# A nanobody against an actinomycete AAA+ ATPase domain protein

The target is an AAA+ ATPase domain-containing protein from Actinomycetes, and the sequence may represent just one domain.

Target sequence: MGYPGRLILLCGLPGSGKTTLARRLARELPAIRLCPDEWLSGLGVDPYAEEARDRLEGLLRQHAYELLRLGQDVILEFGFWARAERDELRLAARALGAAVELRYLDVPLDVLWRRLESRNSAGAQEVALISKDAIERWAKVFQAPDQDELALFDKPHVQRDG

Starting nanobody: QVQLVESGGGLVQTGGSLRLSCAASGRTSSIKAIGWFRQAPGKEREFVSSIIFGNGVTFYANSVKGRFTISRDNAKNTVYLQMNSLKAEDTAVYYCAAILRYYLDFDAPESYPYWGQGTQVTVSS

Backbone model:
């Protein structure tokens, strides 16, 4: 007898360490990571093709539901900036009978800026530098989960019970 | 695909008001923000205002702060730009545009994959 897999949502600004955490969790649980950047790269699609990314994220959500129904743990690396996006996925997981976690990476803005500044220097010829003002605007847009929201999710689980 | 249609443009005297509408259709659930841009003849498109769909935060170009107000219908398919105290320099074709990712620069036209056809605003003395 099986039960649905566990859905794990990684929430945080660019530079917060979502990919590093996702790779660790994928090895430990184990879980399948669904990372739009890796799929687009593997398909040779321009990383700035926003329409293609949006369509891919929709398909990956549906694929996540199929994996969950089969008992597979899934990690979504979509950033999850908006409360409504997190609510949608939580309610969908609950409807499947799946447990759902939210892993929020709360990183100080100055740390984020340093990480992104280093990344910009590596690609400066082809991409405009991200300014500190842009990062501060992102912080205004990002709907950080509060304790009431976090309480709606299941507690982190390191190993599935058999 | 997202489709955007602007309306509400026209001729108005200096000091007057207009309200522009941006109606979105198609895959509207993918929209993270709607921005307004404008383009006068011979100039680059310039940012006017934007509204973020997740939390309703708004941004304004300095040239329009205090005079323009961006808002969104609670039904989530229409964004408005209320333009008050209009000046001759506000004369332009006004475009709405949709962005699909929160982290992109909302004041940069290159961040926006979808654009409307534009509506003319003319401010005369």
């Amino acid at each position: 007898m099986g039960y649905p897999g566990r859905l794990i949502l990684l929430c945080g600004l660019p530079g917060s360490g979502k990919t590093t955490l996702a790779r660790r969790l994928a090895r430990e649980l184990p879980a399948i990571r669904l990372c739009p950047d890796e799929w687009l790269s593997g398909l040779g699609v321009d990383p700035y093709a926003e329409e293609a990314r949006d369509r891919l994220e929709g398909l990956l959500r549906q694929h996540a539901y199929e994996l969950l129904r089969l008992g597979q743990d899934v990690i979504l690396e979509f950033g999850f900036w908006a409360r409504a996006e997190r609510d949608e996925l939580r309610l969908a997981a609950r409807a499947l009978g799946a447990a759902v976690e939210l892993r929020y990476l709360d990183v100080p803005l100055d740390v984020l800026w340093r990480r992104l500044e280093s990344r910009n220097s590596a690609g400066a010829q082809e991409v405009a530098l991200i300014s500190k003002d842009a990062i501060e605007r992102w912080a205004k847009v990002f709907q950080a989960p509060d304790q009431d929201e976090l309480a709606l999710f299941d507690k982190p689980h390191v190993q599935r019970d058999g | 695909q997202v489709q955007l249609v602007e309306s509400g443009g026209g001729l108005v005297q200096t000091g007057g008001s207009l309200r522009l509408s941006c109606a979105a259709s198609g895959r509207t659930s993918s929209i993270k923000a709607i921005g307004w841009f404008r383009q006068a003849p011979g100039k680059e498109r310039e940012f006017v205002s934007s509204i973020i769909f997740g939390n309703g935060v708004t941004f304004y170009a300095n040239s329009v702060k205090g005079r323009f107000t961006i808002s969104r219908d609670n039904a989530k398919n229409t964004v408005y730009l209320q333009m008050n105290s209009l000046k001759a320099e506000d004369t332009a074709v006004y475009y709405c545009a949709a962005i699909l990712r929160y982290y992109l620069d909302f004041d940069a036209p290159e961040s926006y994959p979808y654009w409307g056809q534009g509506t003319q605003v003319t401010v005369s003395s």

The site is largely helical. One side is acidic, with target Glu50, Glu51, Asp54 and Glu57. The other combines nonpolar Trp81, Trp138 and Val141 with Arg137, Lys140 and Gln143. Numbering is sequential along each chain, not by an antibody scheme.

All structures and binding effects here, however plausible, are computed predictions rather than measurements. Each trial edits the best binder so far, called the current lead, and is compared with it.

## CDR3 at the acidic patch

Trial 1 is p.Leu100Arg, replacing a binder leucine that rests against target Glu50 and Asp54. The variant scores far below the starting design, which remains the current lead. No reliable binding mode emerges, so there are no contacts to explain why a seemingly complementary charge fares badly.

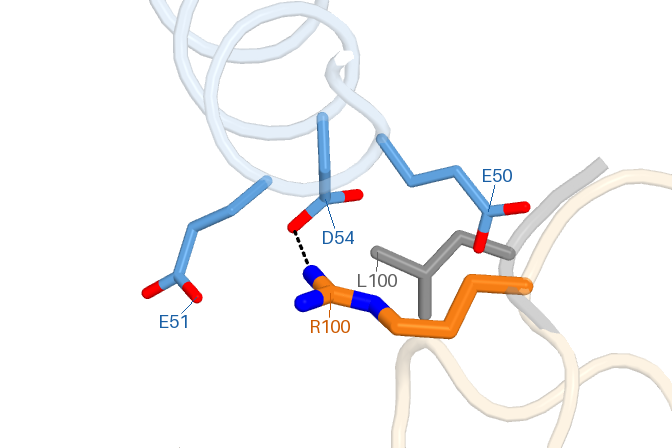
The p.Leu100Arg edit near Glu50, Glu51 and Asp54, with the old side chain gray, the new one orange and target residues blue. Only one of the repeated predictions is pictured each time, with dashes for its possible hydrogen bonds; only those that persist from model to model count as bonds in the text.

## CDR2 around target Val141

In trial 2, p.Ile52Phe changes a residue that touches target Val141. Predicted affinity is higher, and the edit is kept. Phe52 meets the same valine, while binder Val57 now reaches it too and binder Phe106 contacts target Arg137. The broad ring probably fills out this nonpolar contact and helps seat its neighbors.

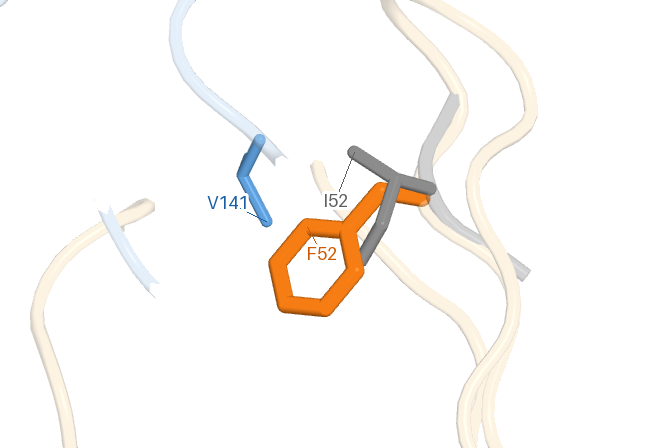
The p.Ile52Phe edit beside target Val141.

Trial 3, p.Gly54Asn, adds a side chain where the binder has only a backbone hydrogen bond to target Gln143. The calculation favors it, and Asn54 joins the current lead. The backbone bond survives, and the new residue also lies against Gln143 and hydrogen-bonds to it and to the backbone of target Val141. An amide, being both donor and acceptor, seems well suited to these polar groups.

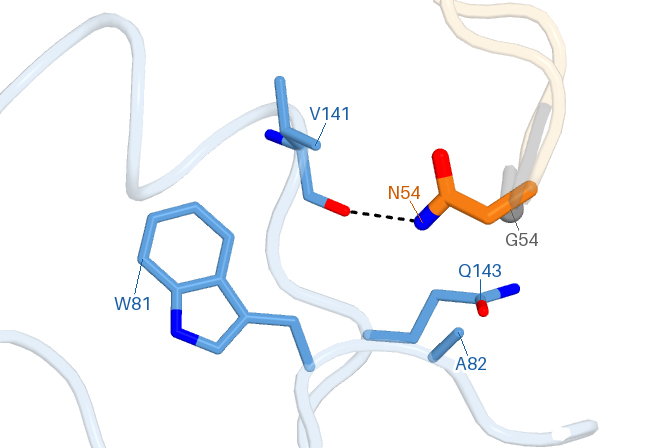
The p.Gly54Asn edit with target Trp81, Ala82, Val141 and Gln143.

## The flanks of CDR3 and the CDR2 turn

Trial 4 combines p.Ile99Arg + p.Tyr112Thr, at two positions with no consistent target contact. The pair ranks higher, and both edits carry forward. Arg99 forms a salt bridge with target Glu50, which Thr112 only grazes. Binder Arg101 gives up its own bridge to Glu50 and pairs with target Glu57, while the backbones of binder Leu100 and Arg101 gain hydrogen bonds to Glu50. Better coordination of this glutamate is a likely reason, though the trial cannot divide credit between the edits.

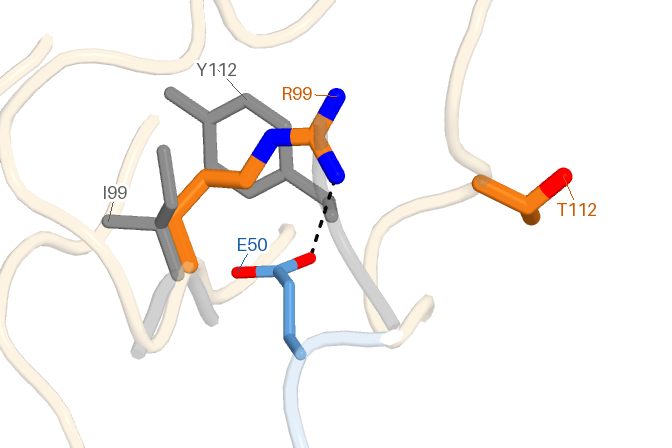
The p.Ile99Arg + p.Tyr112Thr edits around target Glu50.

Binder Asn55 hydrogen-bonds to the backbone of target Lys140 and Val141 and touches Gln143. Trial 5 makes p.Asn55Asp. Predicted affinity is lower, so asparagine stays. Asp55 still touches Gln143 but loses the hydrogen bonds, and neighboring binder Asn54 and Val57 lose contacts as well. Aspartate's side chain cannot donate to backbone carbonyls, which probably accounts for the drop.

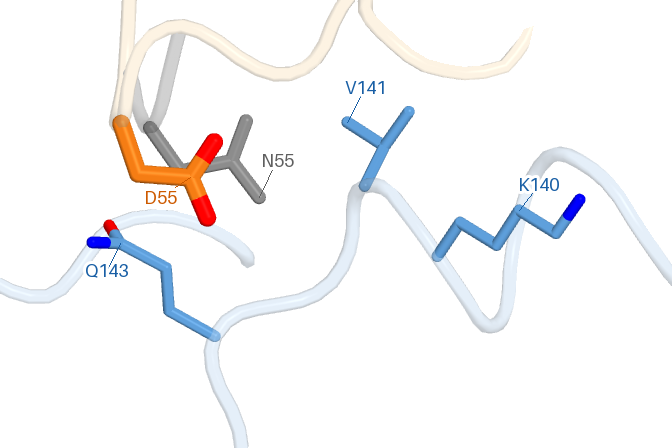
The p.Asn55Asp edit near target Lys140, Val141 and Gln143.

Trial 6 applies p.Thr112Lys to the threonine that skims target Glu50. It is strongly disfavored by the calculation and is dropped. The binder shifts position, and Lys112 only brushes target Asp46, Tyr48 and Glu50. Hydrogen bonds from binder Gln1 to target Glu51 and from binder Ser111 to target Tyr48 disappear. The long side chain appears to disturb the fit without earning a salt bridge.

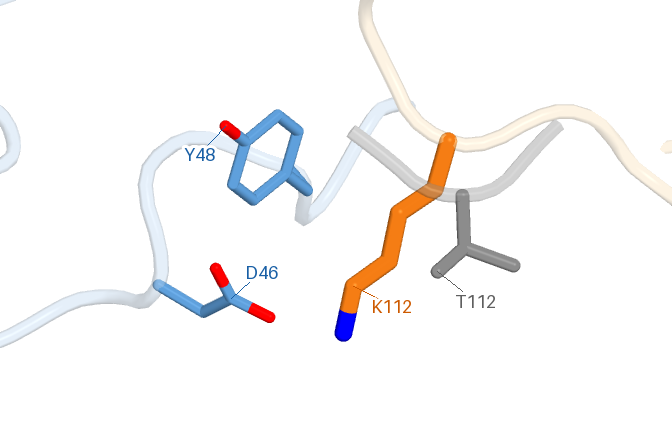
The p.Thr112Lys edit near target Asp46 and Tyr48, with the old binder laid onto the new pose.

## Central CDR3 and its surroundings

Trial 7 is p.Leu100Thr. In the current lead, this leucine lies against target Glu50 and bonds to it through its backbone. The variant ranks lower and is set aside. Thr100 keeps that bond and adds one to the glutamate's backbone, but the side-chain packing goes, as does the hydrogen bond from binder Ser30 to target Asp54. Threonine may be too short to cover the surface that leucine does.

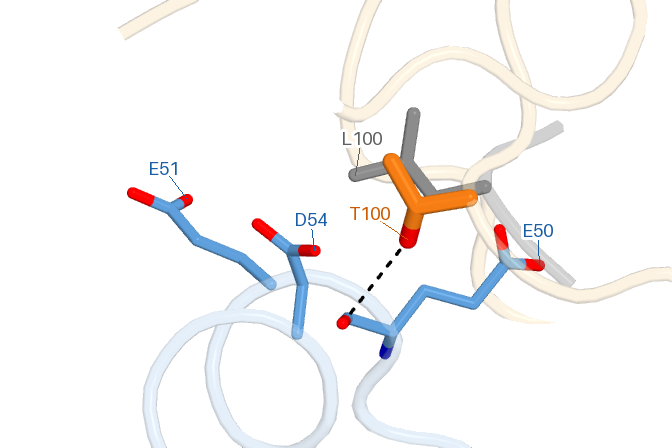
The p.Leu100Thr edit with target Glu50, Glu51 and Asp54.

In trial 8, p.Val57Glu + p.Leu100Lys replaces the valine touching target Lys140 and Val141, along with the leucine on target Glu50. The pair scores below the current lead, and neither edit is kept. The new glutamate contacts Lys140 but not Val141. Lys100 forms salt bridges to target Glu51 and Asp54, yet binder Arg101 and Leu104 lose contacts with Glu50. These losses may outweigh the new charge pairs, and either edit could be responsible.

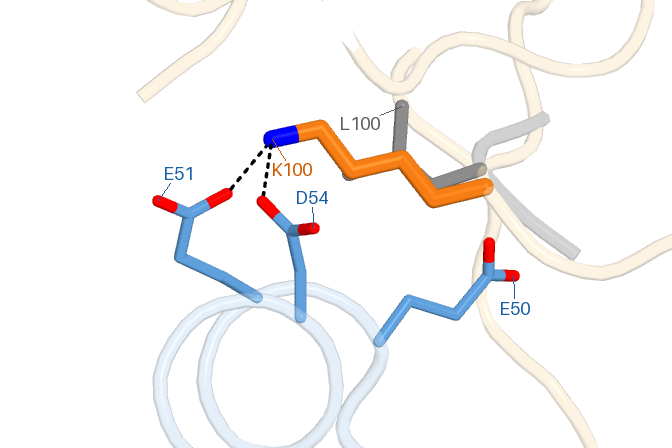
The p.Leu100Lys edit with target Glu50, Glu51 and Asp54.

Trial 9, p.Tyr103His, alters a ring that sits against target Trp81 and Trp138 and makes a backbone hydrogen bond to the latter. Predicted affinity is essentially unchanged, and the current lead retains tyrosine. His103 preserves all these contacts, suggesting that a smaller aromatic ring suffices and the tyrosine hydroxyl adds little.

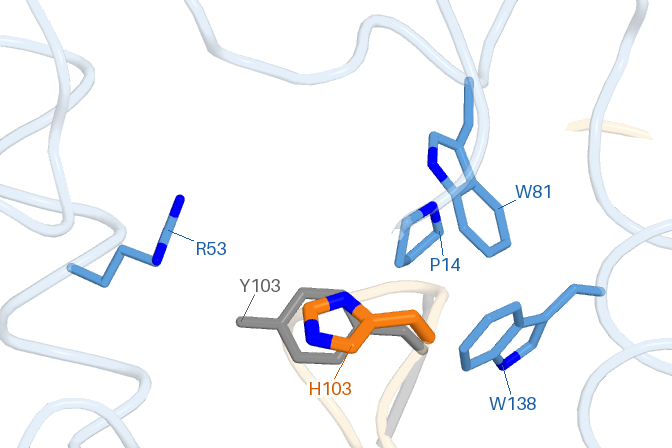
The p.Tyr103His edit among target Pro14, Arg53, Trp81 and Trp138.

Trial 10 repeats p.Leu100Arg, now in a binder carrying Arg99, with the leucine contacting target Glu50. It ranks about level with the current lead and is not adopted. Arg100 stays against Glu50 and bridges to target Glu51 and Asp54, but binder Arg101 loses its backbone bond to Glu50 and its bridge to target Glu57. Gains and losses seem to cancel. The contrast with trial 1 shows how much an edit can depend on the surrounding sequence.

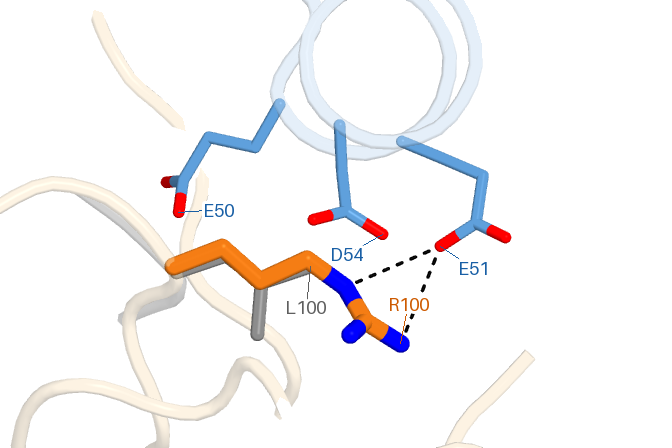
The p.Leu100Arg edit in the current lead, near target Glu50, Glu51 and Asp54.

With p.Arg99Tyr, trial 11 replaces the arginine that is salt-bridged to target Glu50. Predicted affinity is much lower, so Arg99 remains. Tyrosine hardly reaches the glutamate, and binder Arg101 loses contacts with target Glu50, Arg53 and Glu57. The charge pair probably anchors this stretch of CDR3, which supports a role for Arg99 in trial 4 without settling what Thr112 contributes.

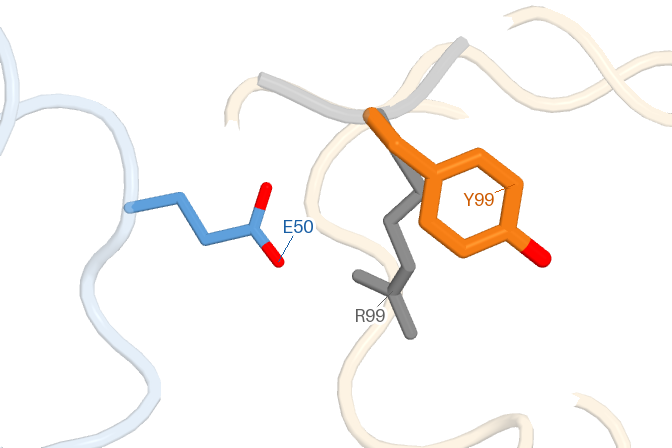
The p.Arg99Tyr edit beside target Glu50.

## The CDR2 face and the interface rim

Trial 12 is p.Phe52Ile + p.Asn54Ser. Binder Phe52 touches target Val141, while Asn54 lies against target Ala82 and Gln143 and hydrogen-bonds to Val141 and Gln143. The calculation disfavors the pair, leaving the current lead in place. Ile52 still meets Val141, but binder Val57 no longer does, and Ser54 makes only glancing contacts. Serine looks too short to replace the amide, although its effect is not isolated here.

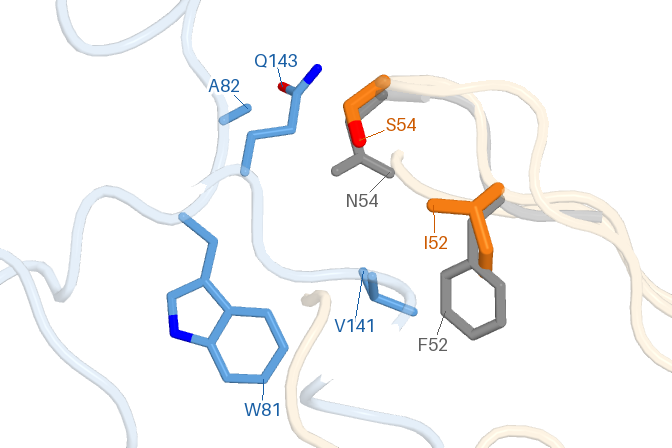
The p.Phe52Ile + p.Asn54Ser edits with target Trp81, Ala82, Val141 and Gln143.

Trial 13 makes p.Phe52Ile alone, at the ring on target Val141. This variant also scores below the current lead and is discarded. Isoleucine keeps the contact, but binder Val57 again loses Val141, mirroring trial 2. The reversion is thus enough to cause a drop, perhaps because the ring supports the adjacent packing.

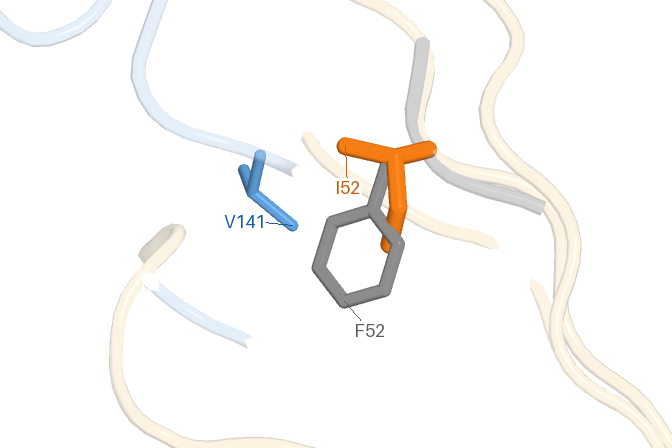
The p.Phe52Ile edit beside target Val141.

Trial 14 pairs p.Arg27Asp + p.Glu110Ile. In CDR1, Arg27 forms a salt bridge with target Asp54 and lies against the like-charged target Arg55, while CDR3's Glu110 touches target Tyr48. The variant ranks far lower and is not kept. It cannot be placed on the target with confidence. Putting an acid opposite Asp54 is a plausible cause, but the two edits cannot be separated.

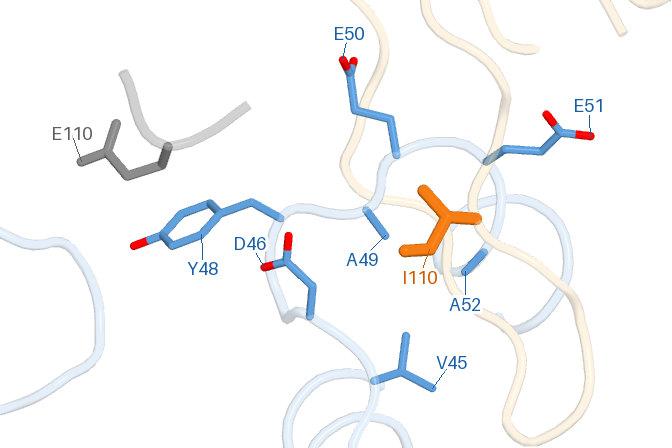
The p.Glu110Ile edit near target Asp46, Tyr48 and Glu50, with the variant laid onto the earlier design's pose.

In trial 15, p.Phe52Leu puts another aliphatic residue in place of the ring contacting target Val141. Predicted affinity is far lower, and phenylalanine stays. The calculation finds no dependable arrangement for the complex. Taken with isoleucine, this suggests that hydrophobicity alone is insufficient and that ring size or shape matters, though nothing shows why leucine's drop is so large.

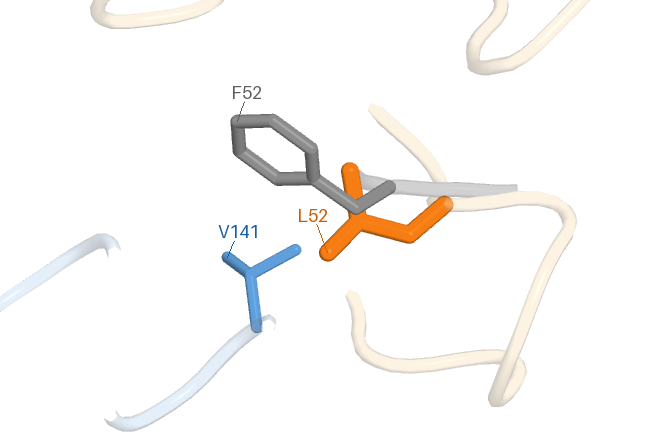
The p.Phe52Leu edit beside target Val141.

Trial 16 introduces p.Val57Gly + p.Phe59Arg. Both original residues contact target Lys140 and Val141, and Phe59 also reaches target Arg137. The pair scores far below the current lead and is dropped. Gly57 makes no lasting contact, and Arg59 touches only Arg137, bringing two positive charges together. Lost nonpolar cover and repulsion probably both contribute, in unknown shares.

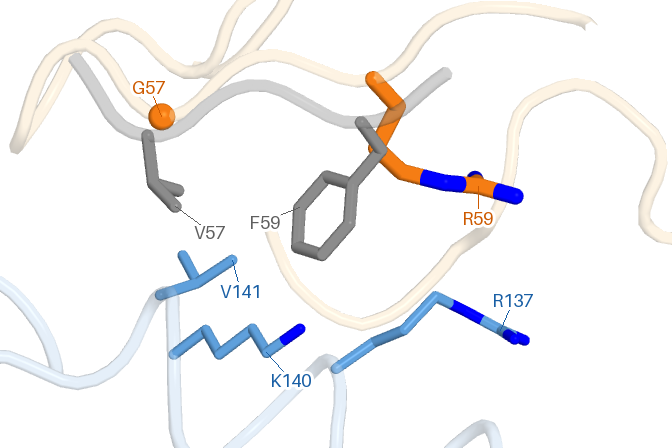
The p.Val57Gly + p.Phe59Arg edits with target Arg137, Lys140 and Val141.

Trial 17, p.Leu104Tyr, enlarges a CDR3 residue lying against target Tyr48 and Glu50. Predicted affinity is about the same, so leucine is retained. Tyr104 touches the same partners. Binder Asp107 gains a salt bridge to target Arg137, while binder Ser111 loses its hydrogen bond to the Tyr48 backbone. The position seems to have room for a ring without benefiting from one.

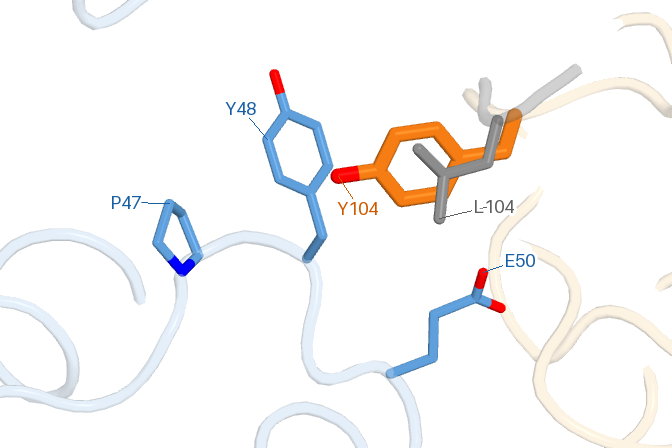
The p.Leu104Tyr edit near target Pro47, Tyr48 and Glu50.

## The whole interface

The best design is the one from trial 4, carrying p.Ile52Phe + p.Gly54Asn + p.Ile99Arg + p.Tyr112Thr. It ranks far higher than the starting nanobody, and its interface is predicted with confidence.

Final nanobody: QVQLVESGGGLVQTGGSLRLSCAASGRTSSIKAIGWFRQAPGKEREFVSSIFFNNGVTFYANSVKGRFTISRDNAKNTVYLQMNSLKAEDTAVYYCAARLRYYLDFDAPESTPYWGQGTQVTVSS

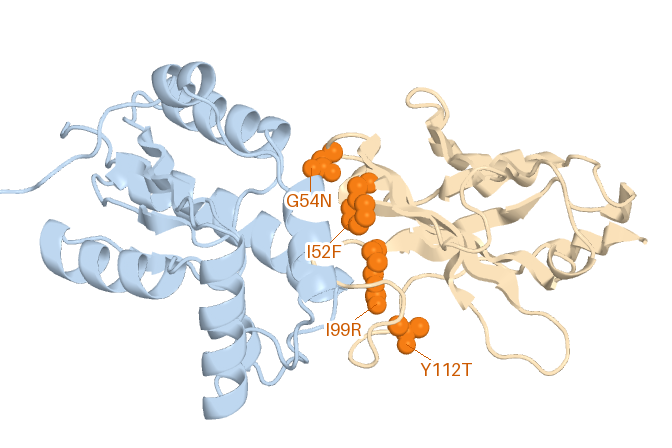
The final complex, with the target pale blue, the binder pale orange and side chains that differ from the start as orange spheres.

Around target Val141, the predictions favor nonpolar cover from binder Phe52, Val57 and Phe59, with a ring preferred at 52. Beside it, they favor asparagines at binder positions 54 and 55, which bond to the target backbone and Gln143. Binder Tyr102 and Tyr103 lie against target Trp81, and binder Asp105 pairs with target Arg137. Histidine is tolerated at 103, as is tyrosine at 104.

On the acidic side, the predictions favor precisely placed positive charge: binder Arg99 on target Glu50, with binder Arg27 on target Asp54 and binder Arg101 on target Asp54 and Glu57. No replacement tried improves on binder Leu100, even when it adds salt bridges.

Binder changes to avoid, by these calculations, are isoleucine or leucine at 52, aspartate at 55, tyrosine at 99, threonine at 100 and lysine at 112. Paired edits also caution against an acid facing target Asp54, a base facing target Arg137, and stripping nonpolar cover from target Val141.